Minibinder variants against a CHASE2 domain-containing protein

The target was a CHASE2 domain-containing protein from Thermoprotei, or possibly one domain of it.

Target sequence: MDPARDDDLTAHSDDFSQLTPGLIVLIDLDRFEEYTIEKGLNPYVPNDVTGELTRLVEDLAIRHRGVVIYGLDHERGTEEALLEIPFGYEEVGSIVKDLEKLKNHINSHGVGVTIVVVYDYVSGQPASNRREAYHATPGRRRAVKILKDLKKKGGNILHVEC

Starting binder sequence: MTVEELIEYGENHPDPAAQAAAALLRALVAKHGEEGAKDPIRILARMLLDGNEEYGLPPNEEVAEFLQ

This is the structural model for those sequences.
Amino acid sequence: MDPARDDDLTAHSDDFSQLTPGLIVLIDLDRFEEYTIEKGLNPYVPNDVTGELTRLVEDLAIRHRGVVIYGLDHERGTEEALLEIPFGYEEVGSIVKDLEKLKNHINSHGVGVTIVVVYDYVSGQPASNRREAYHATPGRRRAVKILKDLKKKGGNILHVEC
Amino acid sequence: MTVEELIEYGENHPDPAAQAAAALLRALVAKHGEEGAKDPIRILARMLLDGNEEYGLPPNEEVAEFLQ
Repeated sequence: MDPARDDDLTAHSDDFSQLTPGLIVLIDLDRFEEYTIEKGLNPYVPNDVTGELTRLVEDLAIRHRGVVIYGLDHERGTEEALLEIPFGYEEVGSIVKDLEKLKNHINSHGVGVTIVVVYDYVSGQPASNRREAYHATPGRRRAVKILKDLKKKGGNILHVEC
Repeated sequence: MTVEELIEYGENHPDPAAQAAAALLRALVAKHGEEGAKDPIRILARMLLDGNEEYGLPPNEEVAEFLQ
């Protein structure tokens, strides 16, 4: 009787033993596959855009004591990133300013970038895969829904969801 | 609805994340007061509304008032 365990797994989801109120920051380059094809760029090494995003994401995390949950890629360059910043609402103005600068840097290369900031209780636990990064907590799922909606409307926007 | 009632609602919510967040909010309110914990309070309310939808529970208009 092999399928009898599904409800037990659901009942014992306890990865949420410690959450803190904070911010989730989701960053995603717009239509970047099309950009790389148009420019003839190699997808297996960093380019000016993805190398820049790697550095900017790391600087943001260090400055605001955040945790990069997913997306940093020093080998191929960063195209997306999810960060959690415990208690980040206490300095949301500074965080938004830094995100505006990040967006301007990326835009200067002719590439759009969509950025979503949501308030949530955050785990601070880096993800081992994309599904965990984008689906493991309510706030992560909410940020992804907002990102998808913004991209359908044209993208290249910094949105703070209150 | 009072902040205490919001916390109790979260503590009794079927979502384990909501339960953990409510427990932390209780401590934050005790330490900082309701005004000092206004952002965590609002965040819990949002989390509970999202949780209701995900768990197939009815909307809660009293919880939603914290988002006003």

All structures and binding outcomes described here came from computation, with no experimental measurement behind them.

The first design changed binder isoleucine 43 to methionine. In helix 3, the isoleucine lay against target Tyr89, Tyr119, Asp120 and Tyr121. Predicted affinity increased greatly, and this design became the parent, the sequence on which further mutations were made. Met43 kept those contacts and also reached target Pro21, probably because its longer, unbranched side chain could follow the surface more closely. Elsewhere, binder Ala17 and Met47 gained contact with target Pro138 and binder Arg42 with target Cys162, while binder Leu24 lost target Tyr121.

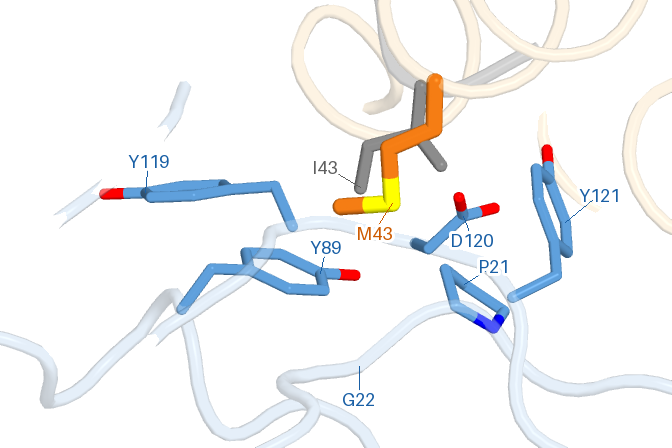
Isoleucine 43 to methionine, with the old side chain in gray, the new one in orange, and target residues including Pro21, Tyr89 and Tyr121 in blue. These views use one predicted model apiece and draw its polar contacts as dashes; only those that persist from model to model count as bonds in the text.

In helix 2, the mutation of alanine 17 to glycine removed a methyl group that touched target Phe16 and Pro138. The predicted effect was strongly negative. Gly17 only grazed Phe16, and binder Ala20 and Met47 lost their contacts with target Leu19 and Pro138, respectively, although binder Arg46 gained a hydrogen bond to the backbone of target Cys162. Glycine likely cost both nonpolar contact and helix stability.

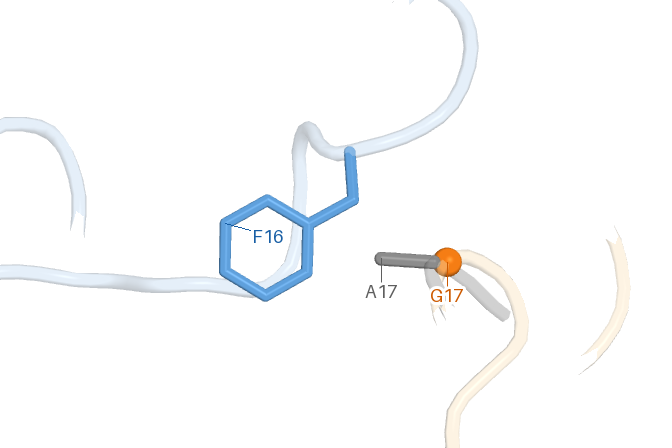
Alanine 17 to glycine beside target Phe16, with the parent superimposed on the new pose.

The next design changed proline 40 to leucine in helix 3. The proline rested on target Pro21 and Tyr89, and its backbone formed a hydrogen bond with target Tyr121. Predicted affinity decreased sharply. The variant could not be placed reliably on the target, so its contacts were unknown. The compact proline ring may have fitted a space, or fixed a backbone shape, in a way that leucine could not.

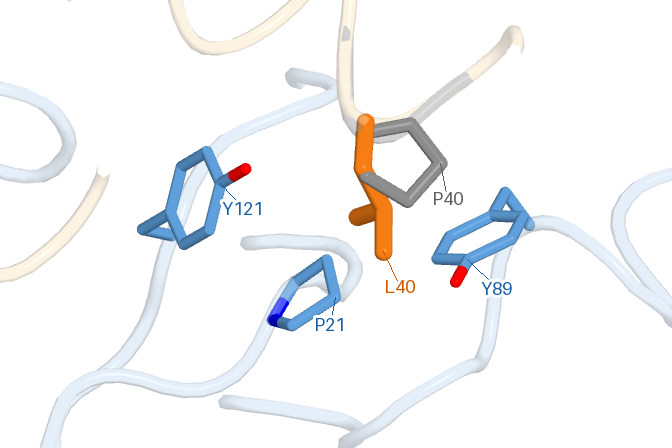
Proline 40 to leucine, overlaid on the parent's pose, with target Pro21, Tyr89 and Tyr121.

Changing alanine 17 to valine altered the binder side chain that met target Phe16 and Pro138. The predicted effect was roughly neutral, and the parent kept its alanine. Val17 touched the same partners. Binder Ala20 traded target Leu19 for Phe16, binder Leu24 regained target Tyr121, and binder Arg42 lost target Cys162. Taken with the glycine result, this suggested that the site needed a small nonpolar side chain and that a methyl group was enough.

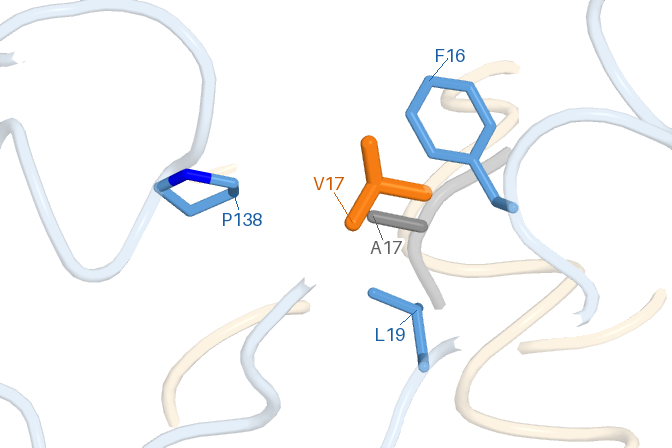
Alanine 17 to valine, with target Phe16, Leu19 and Pro138.

Another design changed alanine 21 to glycine, at a point where helix 2 met target Tyr121. There was a large decrease in predicted affinity. Gly21 made only glancing contact with target Leu19 and Tyr121, while binder Leu24 picked up contact with that tyrosine. The alanine methyl probably filled a small space against the aromatic ring, and a more flexible backbone may have added to the loss.

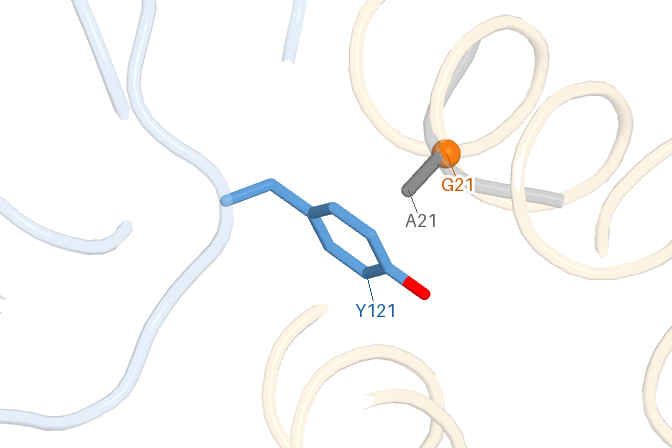
Alanine 21 to glycine next to target Tyr121.

Leucine 44 to tryptophan replaced a helix 3 residue that only brushed target Tyr121. The predicted effect was negative by a wide margin, and no dependable model of the complex emerged. With so little target contact, the leucine may have served mainly in the binder's own packing, where a bulky indole ring could have pushed the helices apart.

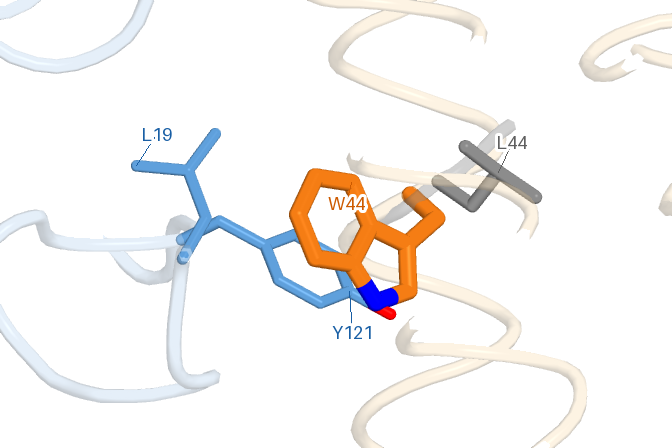
Leucine 44 to tryptophan, placed on the parent's pose near target Leu19 and Tyr121.

One turn along the same helix, methionine 47 to phenylalanine changed a side chain that contacted both target Tyr121 and Pro138. Predicted affinity decreased greatly, and the binder's position on the target became uncertain. Both residues are hydrophobic, so shape was the likelier cause: a rigid ring may not have fitted where methionine could bend.

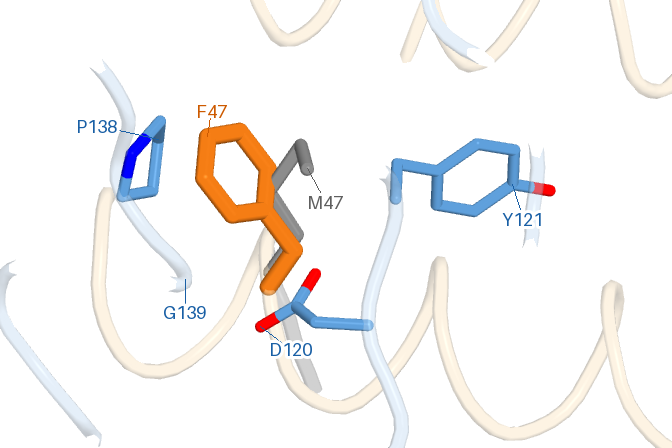
Methionine 47 to phenylalanine, overlaid on the parent's pose, with target Asp120, Tyr121, Pro138 and Gly139.

The mutation of asparagine 60 to alanine fell in a binder loop, at a residue with no consistent target contact. Its predicted effect was strongly negative, with no reliable bound arrangement. Interface contacts did not explain this result. Asparagine often stabilizes a turn or the start of a helix by hydrogen bonding to nearby backbone, so a role in the binder's fold was one possibility.

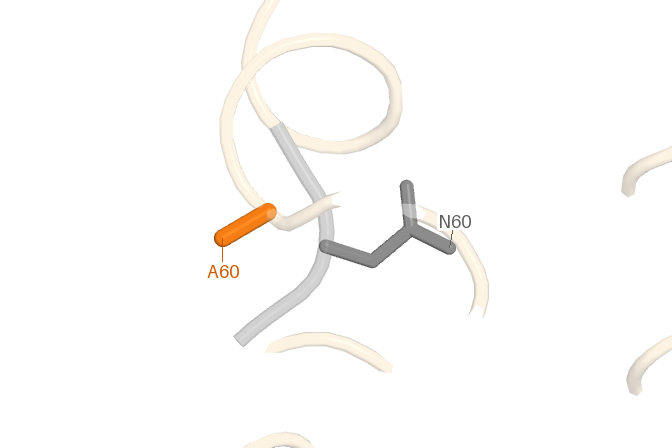
Asparagine 60 to alanine, superimposed on the parent's pose, with no target residue near enough to show.

Glycine 51 to valine added a side chain at a helix 3 position that had no lasting contact with the target. Predicted affinity increased, and the design, carrying Met43 and Val51, became the parent. Val51 lay against target Pro138, while binder Arg42 lost its contact with target Cys162. The gain probably came from covering more of the nonpolar proline ring, which binder Ala17 and Met47 already touched.

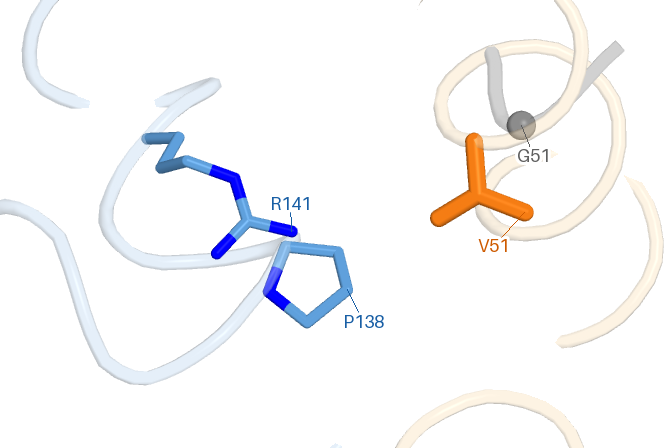
Glycine 51 to valine, with target Pro138 and Arg141.

On this parent, the next design changed methionine 43 to valine. The methionine spanned target Pro21, Tyr89, Tyr119, Asp120 and Tyr121. A large decrease in predicted affinity followed. Val43 no longer reached Pro21 or Tyr89, and binder Leu24 exchanged target Pro21 for Tyr121. A new contact between binder Asp50 and target Arg142, and a salt bridge between binder Glu53 and target Lys145, did not compensate. Valine and isoleucine both branch next to the backbone and extend less far than methionine, so reach and flexibility seemed to matter here.

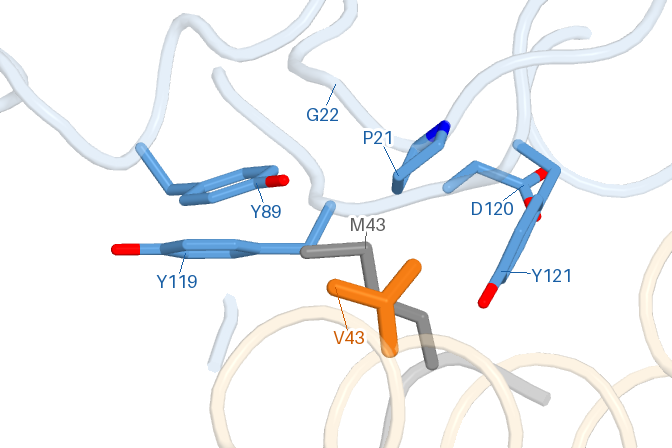
Methionine 43 to valine among target residues including Pro21, Tyr89, Tyr119 and Tyr121.

In helix 2, alanine 20 to phenylalanine enlarged a residue that sat against target Leu19. The predicted effect was large and negative. Phe20 kept that contact and added target Asp15 and Phe16, so the contacts alone did not account for the outcome. The ring may have crowded this target loop or shielded the aspartate's charge from water.

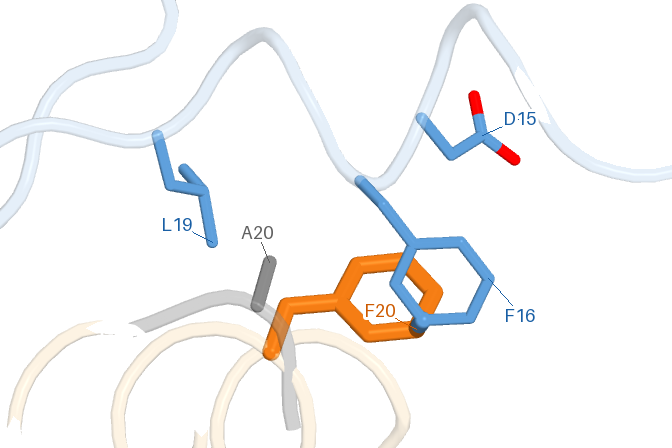
Alanine 20 to phenylalanine, with target Asp15, Phe16 and Leu19.

Arginine 46 to proline replaced a helix 3 residue that touched target Arg142, bringing like charges close together. Predicted affinity decreased steeply, and the modelling gave no trustworthy placement of the binder. Proline lacks the backbone NH needed for helical hydrogen bonding and probably distorted the helix, outweighing any relief of repulsion. The result therefore said little about whether arginine itself was needed.

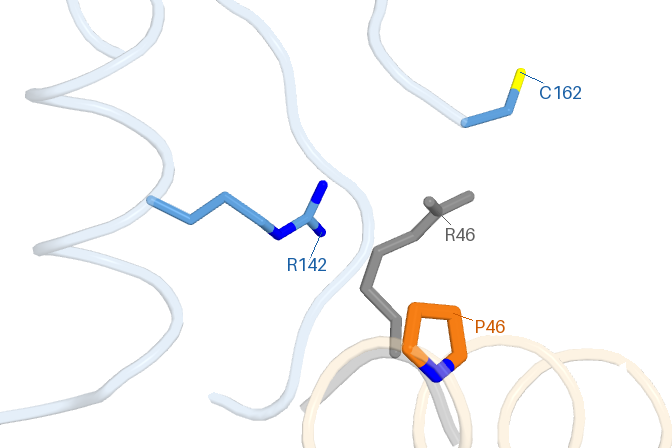
Arginine 46 to proline, set on the parent's pose beside target Arg142 and Cys162.

Another design changed methionine 47 to asparagine, where the binder leaned on target Tyr121 and Pro138. The predicted effect was negative. Asn47 kept Pro138 and formed a hydrogen bond with target Asp120, but lost Tyr121. Binder Ala17, Ala20 and Leu24 also lost target Pro138, Leu19 and Pro21, respectively, although Leu24 gained Tyr121. The hydrogen bond apparently did not repay the lost nonpolar contact. Together with the phenylalanine variant, this pointed to a preference for a side chain that was both hydrophobic and flexible.

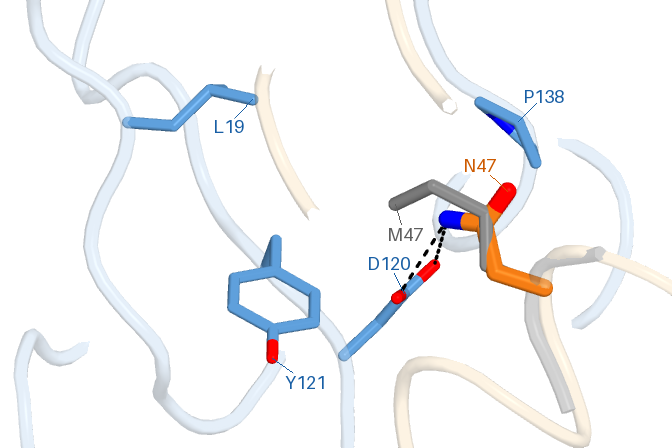
Methionine 47 to asparagine, with target Leu19, Asp120, Tyr121 and Pro138.

Proline 40 to isoleucine altered the binder residue that met target Pro21 and Tyr89 and hydrogen bonded through its backbone to target Tyr121. Predicted affinity decreased greatly relative to the parent. As with leucine, no convincing complex was obtained. Hydrophobic character alone thus seemed insufficient, and proline's compact shape or restricted backbone was the likelier requirement.

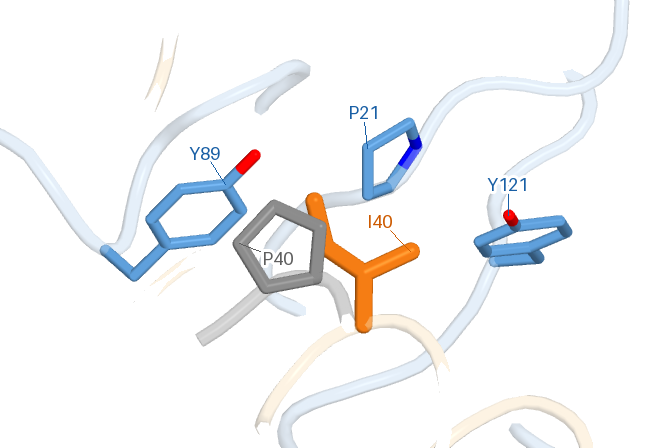
Proline 40 to isoleucine, with target Pro21, Tyr89 and Tyr121.

At the neighboring position, aspartate 39 to isoleucine replaced an acidic side chain that lay against target Tyr89. The predicted effect was positive, and Ile39 joined Met43 and Val51 in the parent. The isoleucine kept the Tyr89 contact and extended to target Tyr119. A nonpolar side chain probably suited these aromatic rings better than a carboxylate, which is costly to remove from water.

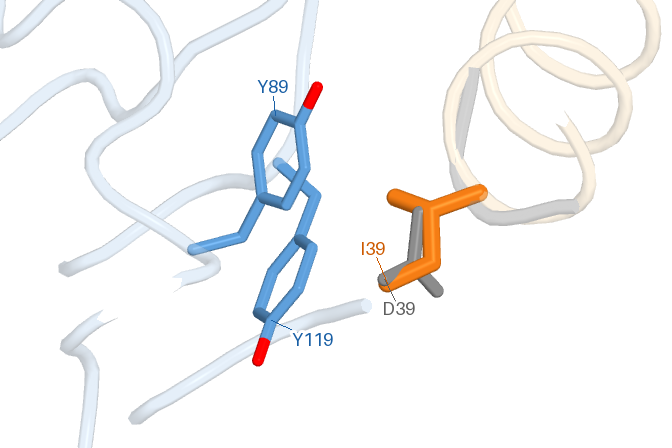
Aspartate 39 to isoleucine beside target Tyr89 and Tyr119.

Leucine 44 to valine shortened the helix 3 side chain that made only faint contact with target Tyr121. The predicted effect was strongly negative, and the bound position could not be assigned with confidence. Since both a larger and a smaller residue fared poorly, leucine may have provided a close fit within the binder that supported its binding face. Direct target contacts offered little explanation.

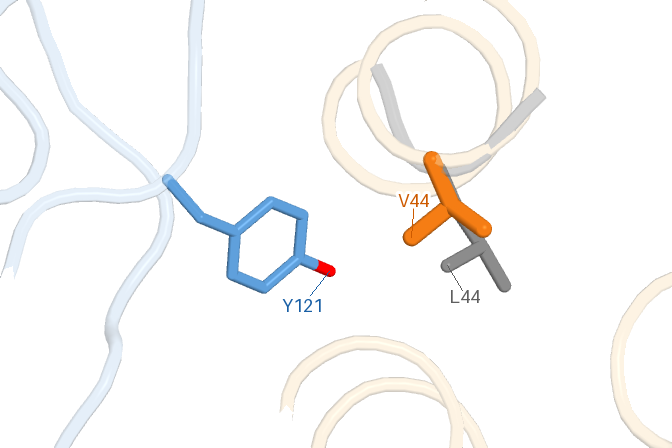
Leucine 44 to valine near target Tyr121.

The best design overall combined aspartate 39 to isoleucine, isoleucine 43 to methionine and glycine 51 to valine. Its predicted affinity was greatly increased over that of the starting binder, and its interface was modelled with confidence.

Final binder sequence: MTVEELIEYGENHPDPAAQAAAALLRALVAKHGEEGAKIPIRMLARMLLDVNEEYGLPPNEEVAEFLQ

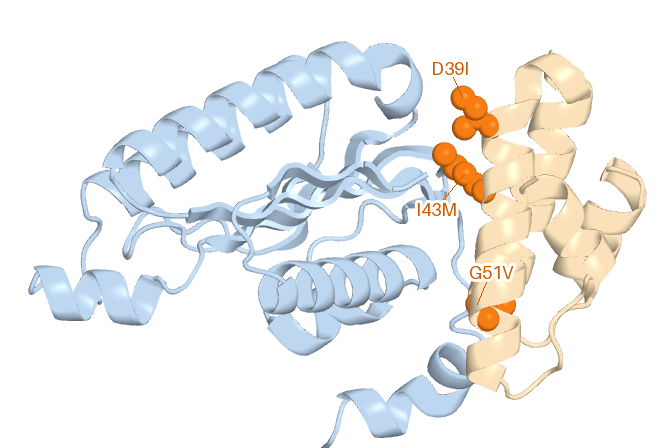
The final complex, with the target in pale blue, the binder in pale orange, and the changed side chains Ile39, Met43 and Val51 as orange spheres.

Overall, the predictions favored a largely nonpolar binding face on helices 2 and 3. On helix 3, they favored a long, flexible methionine at position 43 across target Pro21, Tyr89 and Tyr119 to Tyr121, and another at position 47 against target Tyr121 and Pro138. Branched hydrophobic residues did well on either side, with binder Ile39 on target Tyr89 and Tyr119 and binder Val51 on target Pro138. Proline was preferred at position 40, where it touched target Pro21 and its backbone hydrogen bonded to target Tyr121. On helix 2, small side chains were favored: alanine or valine at 17 against target Phe16 and Pro138, and alanine at 20 and 21 against target Leu19 and Tyr121, respectively. Binder Leu24 and Leu28 also covered target Pro21, and binder Glu54 formed a salt bridge with target Arg141, but these positions were not varied.

The predictions disfavored glycine at binder positions 17 and 21, phenylalanine at 20 and 47, shorter branched residues at 43, asparagine at 47 and proline at 46. They also favored keeping binder Leu44 and Asn60, which had little or no target contact but may have held the binder in shape.